The starting design was a 125-residue nanobody set against an actinomycete protein annotated under sortase and related acyltransferases, possibly a single domain of it.

Target: MYVHPDARGRGIARALLEALIDSTEAAGIWTIQSGVFPENTASLALHRGLGFREIGLRERIGRHRGTWRDVVLIERRSRTVGRDA

Starting nanobody: QVQLQESGGGLVQPGGSLRLSCAASGLTSNYLAMGWFRQAPGKEREFVAMIVFSSDTIDYADSVKGRFTISRDNGKNTVYLQMDSLKPEDTAVYYCAAVRARIYGPLYAGLDISWGQGTQVTVSS

In silico complex, binder last:
Amino acid sequence: MYVHPDARGRGIARALLEALIDSTEAAGIWTIQSGVFPENTASLALHRGLGFREIGLRERIGRHRGTWRDVVLIERRSRTVGRDA
Amino acid sequence: QVQLQESGGGLVQPGGSLRLSCAASGLTSNYLAMGWFRQAPGKEREFVAMIVFSSDTIDYADSVKGRFTISRDNGKNTVYLQMDSLKPEDTAVYYCAAVRARIYGPLYAGLDISWGQGTQVTVSS
């Protein structure tokens, strides 16, 4: 998930992420995946607090401002959707 | 498909006020938030204000805090931006934005932003 850099306050970012989680579960979607730069520890902490886990580091997956950048792939797996009965 | 129609822009003197409106049609239950962005000539589009529907969480850009107020009609698809104490640096095209949960496949979903056509606000003496 991407929040515009000027979207200030952890409150709006948390609220959007919570709303996304609720909406995806209501639609029957069993996973949410996102990429976060490793140095963005605030974003990683926010996502972890909402049930995301680190899947892995994708080394030099893209070029950003002339520099190859690593991206941490994170995922939240629904606890209710996508289960066998 | 959401459609967003802004109104209320215009020419105003420094210190004046304007109230922008954004009427949305086609807001389905997967829309999570509405808000305002702006773009001045030669600059990137920047965040102004947003309200998340489920929690009524509101946030503002630092440059407009205390001067601008976002609100919406209860149960209605209209969002407002009250702009007080306007300054020349507030001159920009103001865009309404709607944020939805978009499903990209069975494995994942994300946030998607729809934009209105914009309304010009000019603050000049």
């Amino acid at each position: 998930m991407y929040v515009h850099p000027d979207a200030r306050g952890r409150g709006i970012a948390r609220a959007l992420l919570e709303a996304l989680i609720d909406s995806t579960e209501a639609a029957g979607i069993w996973t949410i995946q996102s990429g976060v730069f490793p140095e963005n520890t605030a974003s990683l902490a926010l996502h972890r607090g909402l049930g995301f886990r680190e899947i892995g580091l994708r080394e030099r997956i893209g070029r950003h401002r002339g520099t190859w950048r690593d991206v941490v792939l994170i995922e939240r797996r629904s606890r209710t959707v996508g289960r066998d009965a | 498909q959401v459609q967003l129609q802004e109104s209320g822009g215009g020419l105003v003197q420094p210190g004046g006020s304007l109230r922008l409106s954004c009427a949305a049609s086609g807001l389905t239950s997967n829309y999570l938030a509405m808000g305002w962005f702006r773009q001045a000539p030669g600059k990137e589009r920047e965040f102004v204000a947003m309200i998340v529907f489920s929690s009524d969480t509101i946030d503002y850009a630092d440059s407009v805090k205390g001067r601008f107020t976002i609100s919406r009609d209860n149960g209605k698809n209209t969002v407002y931006l009250q702009m007080d104490s306007l300054k020349p640096e507030d001159t920009a095209v103001y865009y309404c934005a709607a944020v939805r949960a978009r499903i990209y496949g069975p494995l994942y979903a994300g946030l998607d932003i729809s934009w209105g056509q914009g309304t010009q606000v000019t603050v000049s003496s």

Residues are numbered sequentially along each chain, not by an antibody scheme. The nanobody lay along a target helix. Its CDR2 residues Met50, Val52, Thr57 and Asp59 gathered around target Ile12, with Val52 also reaching Ala15 and Leu16. Further along, Leu32 of CDR1 and Leu111 of CDR3 shared target Leu20, while CDR3 extended to target Thr24, Ile29, Trp30 and Thr31.

All structures and changes in binding described here came from a computational model that scored predicted interfaces, and none was measured. Each variant was compared with its parent, the best design up to that point.

## Variant 1: positions 32, 50 and 57

Mutating Leu32 to Val, Met50 to Tyr and Thr57 to Trp was predicted to impair binding. Leu32 had rested on target Ala19 and Leu20, and the other two on target Ile12, but the variant could not be placed reliably. Shortening one side chain while crowding two aromatic rings around Ile12 may have spoiled the fit.

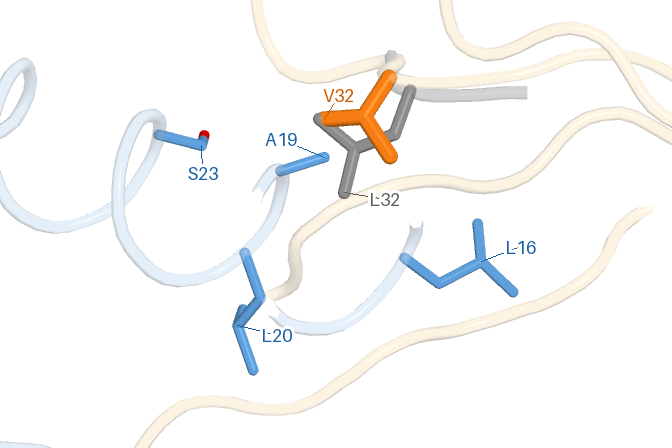
Leu32 to Val beside target Leu16, Ala19, Leu20 and Ser23, with the old side chain gray, the new one orange and the target's residues blue. Dashes in these pictures mark polar contacts in a single prediction; only those that persist from model to model count as bonds in the text.

## Variant 2: positions 33, 99 and 106

A variant combining Ala33 to Asp, Val99 to Ile and Pro106 to Trp was inferior by the score. Ala33 and Val99 had grazed target Leu16, and Pro106 had grazed target Ile29 and Trp30. No dependable pose emerged. A charge beside leucine or a bulky ring replacing a loop proline could each have been responsible.

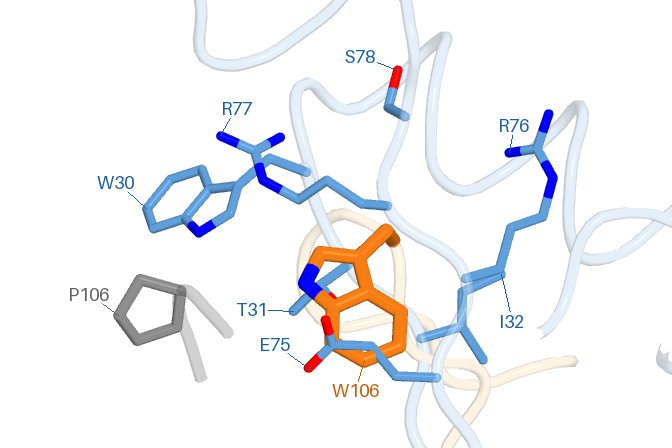
Pro106 to Trp, superimposed on the parent's pose, near target Trp30, Thr31 and Ile32.

## Variant 3: position 33

On its own, Ala33 to Val was predicted to weaken binding. The CDR1 alanine had only brushed target Leu16, yet with valine the binding mode became uncertain. Together with the aspartate variant, this suggested that the position had little spare room.

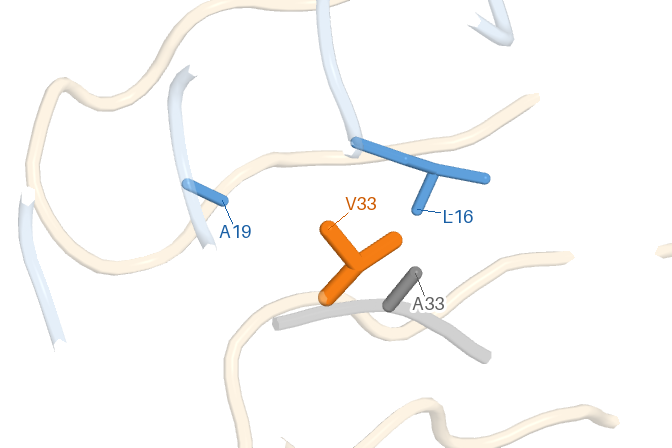
Ala33 to Val near target Leu16 and Ala19.

## Variant 4: positions 54, 110 and 111

Ser54 to Leu, Gly110 to Arg and Leu111 to Asp together left predicted binding essentially unchanged. Leu54 settled on target Ala19 and Asp22, where serine had merely skimmed Ala19. Arg110 stayed marginal, and Asp111 kept only a trace of leucine's contact with target Leu20. Gain and loss may have cancelled, and the parent was retained.

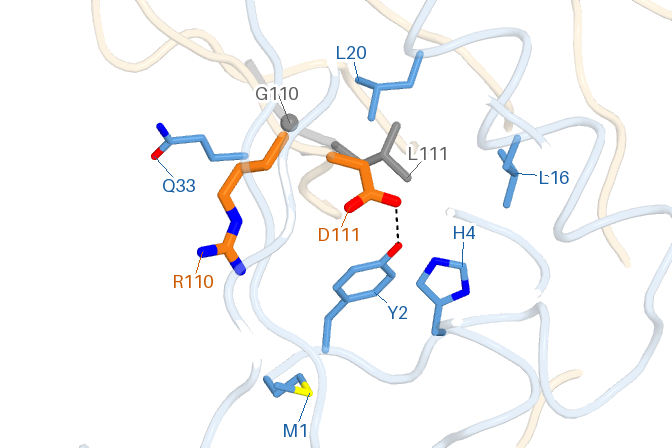
Leu111 to Asp and Gly110 to Arg, with target Tyr2, His4, Leu16 and Leu20.

## Variant 5: position 110

Gly110 to Glu was predicted to improve binding. Glycine had lightly touched target Leu20, and glutamate added equally faint contacts with Met1, Tyr2 and Gln33, while binder Ala109 lost its packing on target Thr24. These contacts did not explain the gain. The variant became the parent.

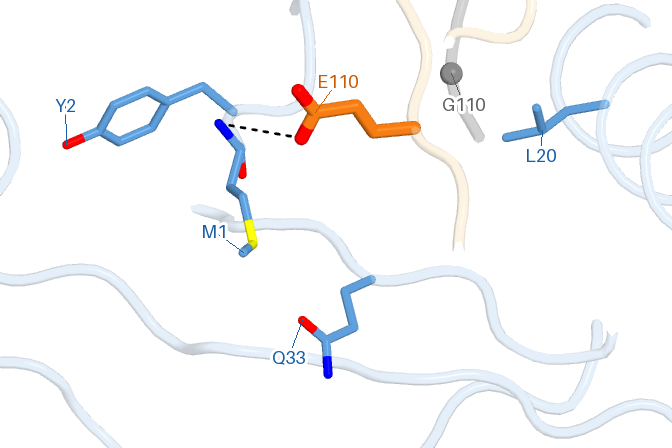
Gly110 to Glu among target Met1, Tyr2, Leu20 and Gln33.

## Variant 6: positions 58, 59 and 106

With Ile58 to Thr, Asp59 to Pro and Pro106 to Asn, predicted binding fell sharply. Ile58 had made no lasting contact and Pro106 only slight ones, whereas Asp59 had lain against target Ile12. The model found no convincing placement. Moving proline into one segment and out of another may have distorted both CDR2 and CDR3.

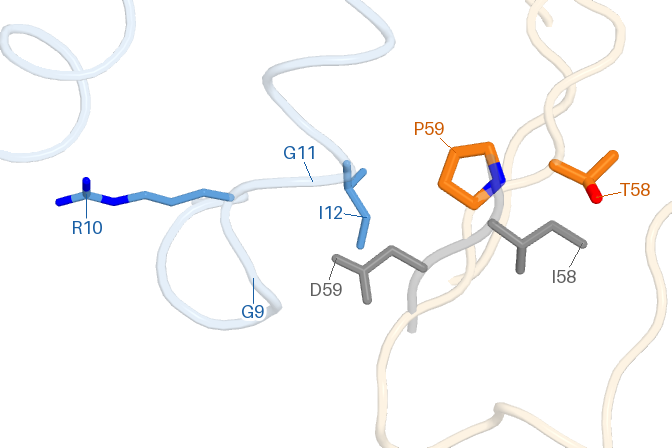
Asp59 to Pro and Ile58 to Thr near target Gly9, Arg10, Gly11 and Ile12.

## Variant 7: position 107

Leu107 to Gly proved superior by the score and was carried forward. Leucine had packed against target Trp30 and formed a backbone hydrogen bond with Thr31. Glycine gave up the packing but bonded through its backbone to both residues. Its conformational freedom probably let CDR3 align more closely with the start of the target strand.

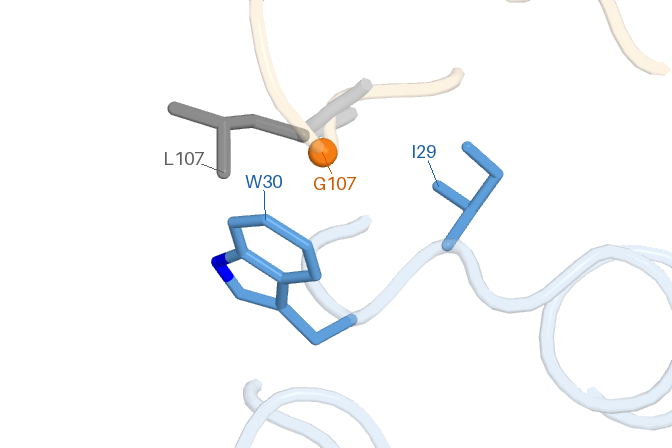
Leu107 to Gly beside target Ile29 and Trp30.

## Variant 8: position 52

Val52 to Ile made no appreciable difference to the score. Both side chains covered target Ile12, Ala15 and Leu16, and binder Leu111 picked up a contact with target Met1. The helix face apparently accepted an extra methylene without rewarding it, so valine stayed.

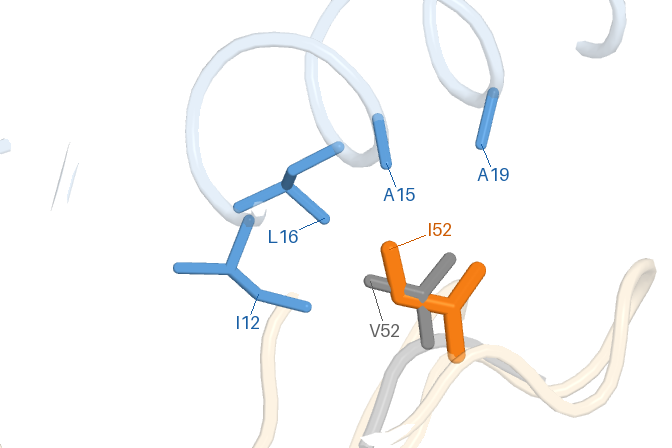
Val52 to Ile against target Ile12, Ala15, Leu16 and Ala19.

## Variant 9: position 113

Ile113 to His was neutral for predicted binding and was not adopted. Isoleucine had leaned on target His4, while histidine found no consistent partner. This CDR3 contact therefore seemed dispensable.

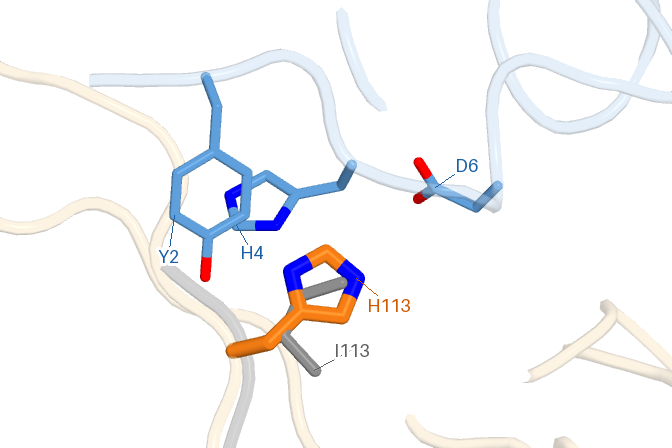
Ile113 to His near target Tyr2, His4 and Asp6.

## Variant 10: positions 32, 59 and 107

The combination of Leu32 to Asp, Asp59 to Ser and Gly107 to Asn was far inferior by the score. In the parent, Leu32 covered target Leu16, Ala19 and Leu20, Asp59 formed a salt bridge with target Arg8, and Gly107 bonded to the target backbone. With all three altered, no trustworthy pose remained. A carboxylate facing the nonpolar helix was a plausible cause, though it was not tested alone.

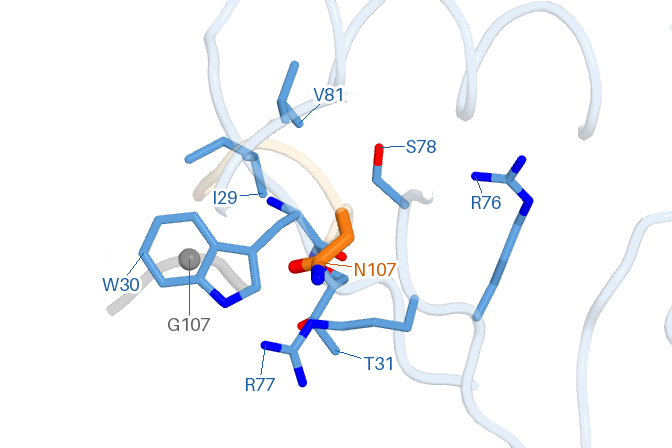
Gly107 to Asn, overlaid on the parent's pose, near target Ile29, Trp30 and Thr31.

## Variant 11: position 101

Ala101 to Gln was predicted to impair binding. Alanine had just reached target Leu20, Ser23 and Thr24. Glutamine packed against Ser23 and formed hydrogen bonds to it and to the Thr24 backbone. The added contacts did not account for the decline, although the new bonds may have failed to repay the cost of desolvating and ordering a flexible amide.

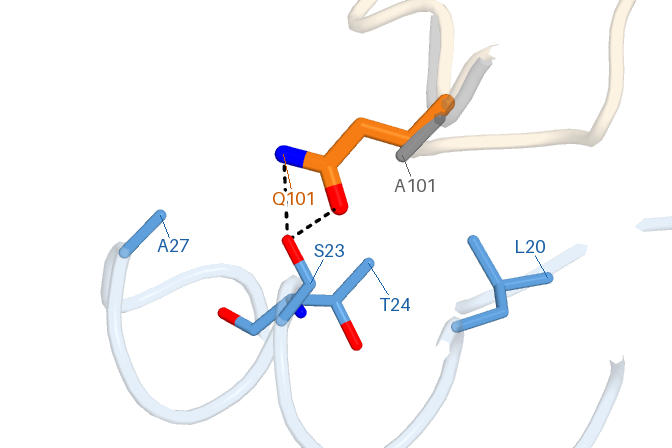
Ala101 to Gln beside target Leu20, Ser23, Thr24 and Ala27.

## Variant 12: position 52

Changing Val52 to Met lowered predicted binding. Methionine met the same target residues, Ile12, Ala15 and Leu16, but binder Thr57 lost Ala15, while binder Phe47 and Glu110 gained contacts with target Ala7 and Met1, respectively. Since isoleucine had been tolerated, the site seemed to prefer a compact, branched side chain to a long one.

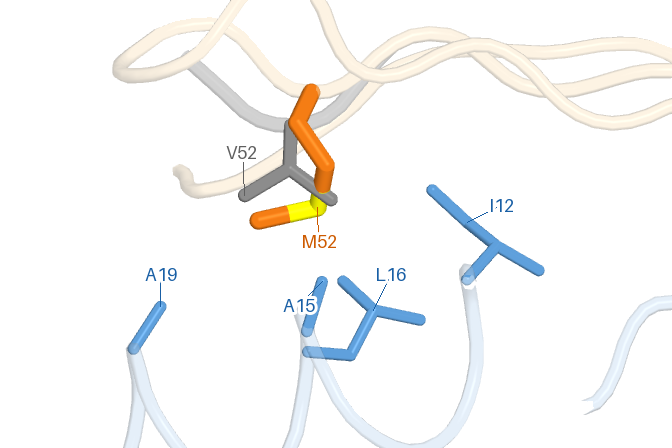
Val52 to Met against target Ile12, Ala15, Leu16 and Ala19.

## Variant 13: positions 30, 108 and 111

Asn30 to Thr, Tyr108 to Thr and Leu111 to Met were jointly predicted to improve binding, and all three entered the parent. Binder position 30 stayed out of contact, and Thr108 packed on target Thr31 and Gln33 as tyrosine had. Met111 spread from target Leu20 onto Leu16 and Leu17. That broader nonpolar contact was the most visible change, but it could not be credited separately.

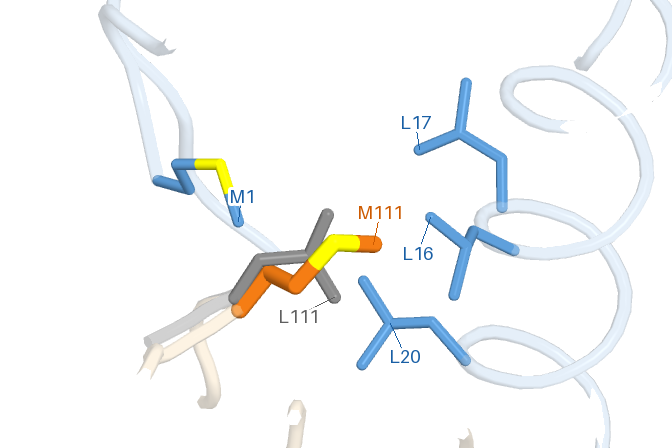
Leu111 to Met with target Met1, Leu16, Leu17 and Leu20.

## Variant 14: positions 52, 55 and 108

Val52 to Gly, Ser55 to Thr and Thr108 to Arg together were predicted to impair binding severely. Val52 had covered target Ile12, Ala15 and Leu16, Ser55 had brushed Ala15, and Thr108 had sat on the target strand. The variant's position was left unresolved. Glycine would have removed a central nonpolar contact, and arginine may have been awkward beside the strand.

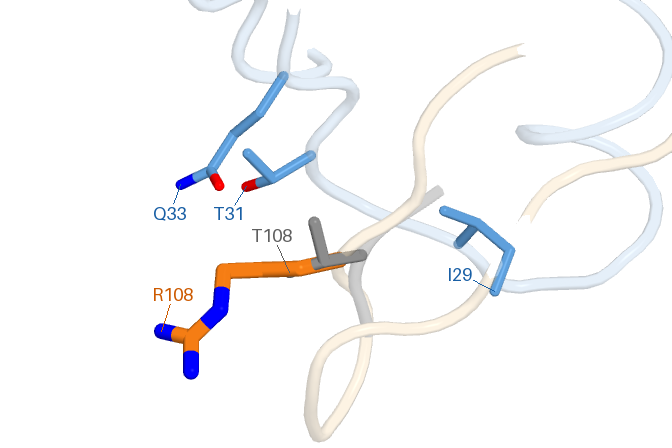
Thr108 to Arg near target Ile29, Thr31 and Gln33.

## Variant 15: position 111

Reverting Met111 to Leu gave a variant on a par with its parent by the score. Leucine kept target Leu16 and Leu20 and exchanged Leu17 for Tyr2. Methionine was retained, but the tie suggested that it had not by itself produced the gain in variant 13.

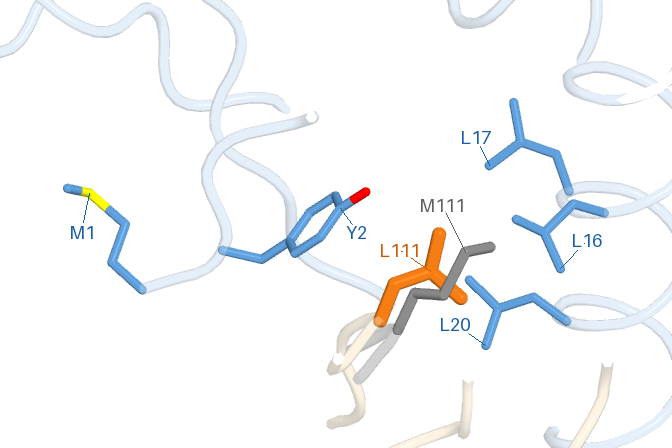
Met111 to Leu with target Tyr2, Leu16, Leu17 and Leu20.

## Variant 16: positions 55, 104 and 110

Ser55 to Leu, Tyr104 to Leu and Glu110 to Gly yielded a design superior by the score, which became the parent. Leu55 lost serine's faint contact with target Ala15, Leu104 gave up tyrosine's hydrogen bond to target Gln33, and position 110 remained peripheral. The contacts offered no explanation, but neither that bond nor the earlier glutamate was needed in this combination.

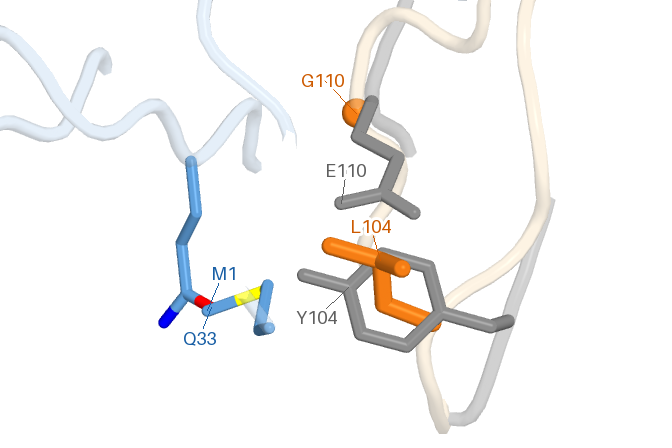
Glu110 to Gly and Tyr104 to Leu near target Met1 and Gln33.

## Variant 17: positions 99, 107 and 111

Predicted binding dropped steeply with Val99 to Ile, Gly107 to Ser and Met111 to Ile. Ile99 still packed on target Leu16, and Ser107 preserved the backbone bonds to target Trp30 and Thr31 while adding packing on Trp30. Ile111 held target Leu20 but lost Leu16. That loss alone seemed insufficient, given the neutral variant carrying Asp111, so strain at position 99 or 107 may have contributed.

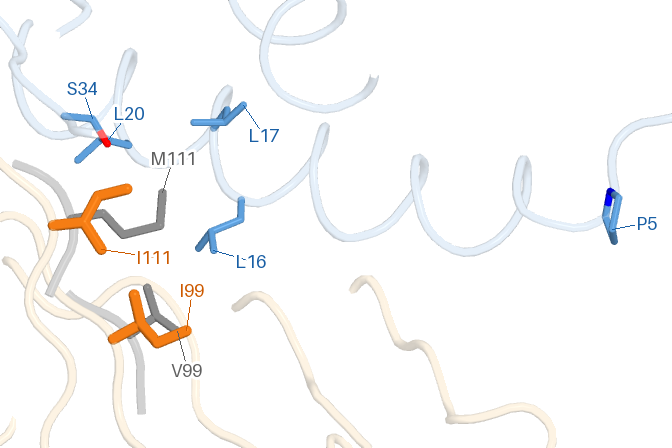
Met111 to Ile and Val99 to Ile around target Leu16, Leu17 and Leu20.

## Variant 18: positions 59, 109 and 112

Asp59 to Glu, Ala109 to Ile and Asp112 to Ser made a variant markedly inferior by the score. Ile109 kept alanine's backbone bonds to target Thr31 and Gln33 and added packing on Thr24, Ile29 and Ile32, while position 112 remained out of contact.

The nanobody shifted, however. Glu59 lost aspartate's packing and backbone-directed hydrogen bond at target Ile12, and only grazed Ala19. Binder Met50, Leu32 and Glu44 lost target Ile12, Ala19 and Arg65, respectively. New contacts elsewhere, including a hydrogen bond from binder Ser54 to target Ser23, apparently did not compensate for the loosened hold on Ile12.

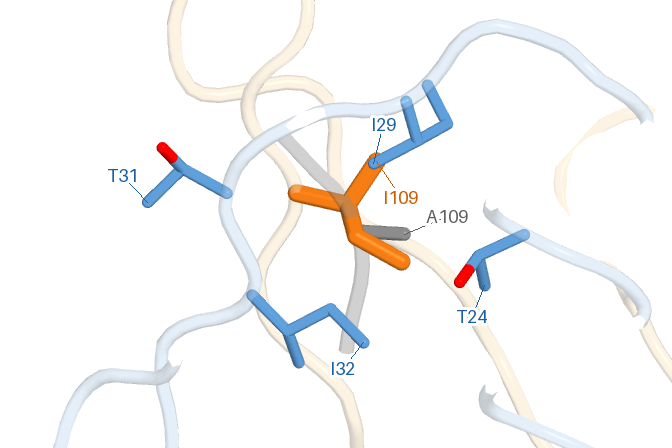
Ala109 to Ile among target Thr24, Ile29, Thr31 and Ile32.

## The resulting design

The best design was variant 16, which was far superior to the start by the score and had a confidently predicted interface. It carried Asn30 to Thr, Ser55 to Leu, Tyr104 to Leu, Leu107 to Gly, Tyr108 to Thr and Leu111 to Met.

Final nanobody: QVQLQESGGGLVQPGGSLRLSCAASGLTSTYLAMGWFRQAPGKEREFVAMIVFSLDTIDYADSVKGRFTISRDNGKNTVYLQMDSLKPEDTAVYYCAAVRARILGPGTAGMDISWGQGTQVTVSS

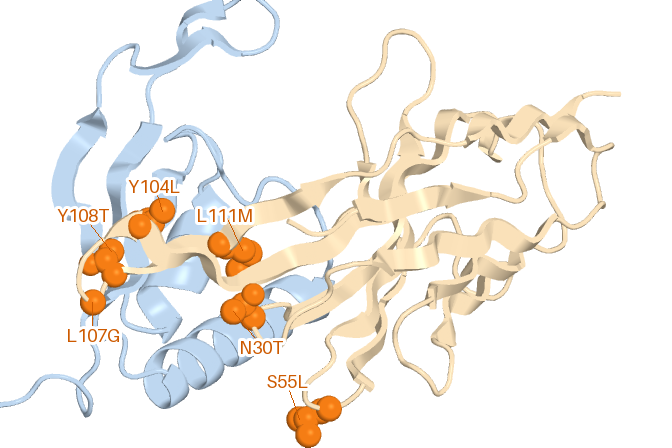
The whole final complex, with the target pale blue, the binder pale orange and side chains that differ from the start shown as orange spheres.

The predictions favored nonpolar cover for the target helix at Ile12, Ala15, Leu16, Ala19 and Leu20. In the binder, this came from Leu32, Phe47, Met50, Val99, valine or isoleucine at 52, and methionine or leucine at 111, with Thr57 beside target Ala15 and Asp59 bonding to the Ile12 backbone. They also favored backbone pairing with target Trp30, Thr31 and Gln33, supplied by the small binder residues Gly107 and Ala109, with Thr108 packed alongside and Ile103 on target Ile29.

As single mutations, valine at binder position 33, methionine at 52 and glutamine at 101 were disfavored. Every variant that replaced Leu32, Asp59, Pro106 or Gly107 also scored worse, although always alongside other mutations. Overall, the model favored compact side chains that preserved both the helix contact and the backbone pairing, and it did not reliably reward added bulk or extra side-chain hydrogen bonds.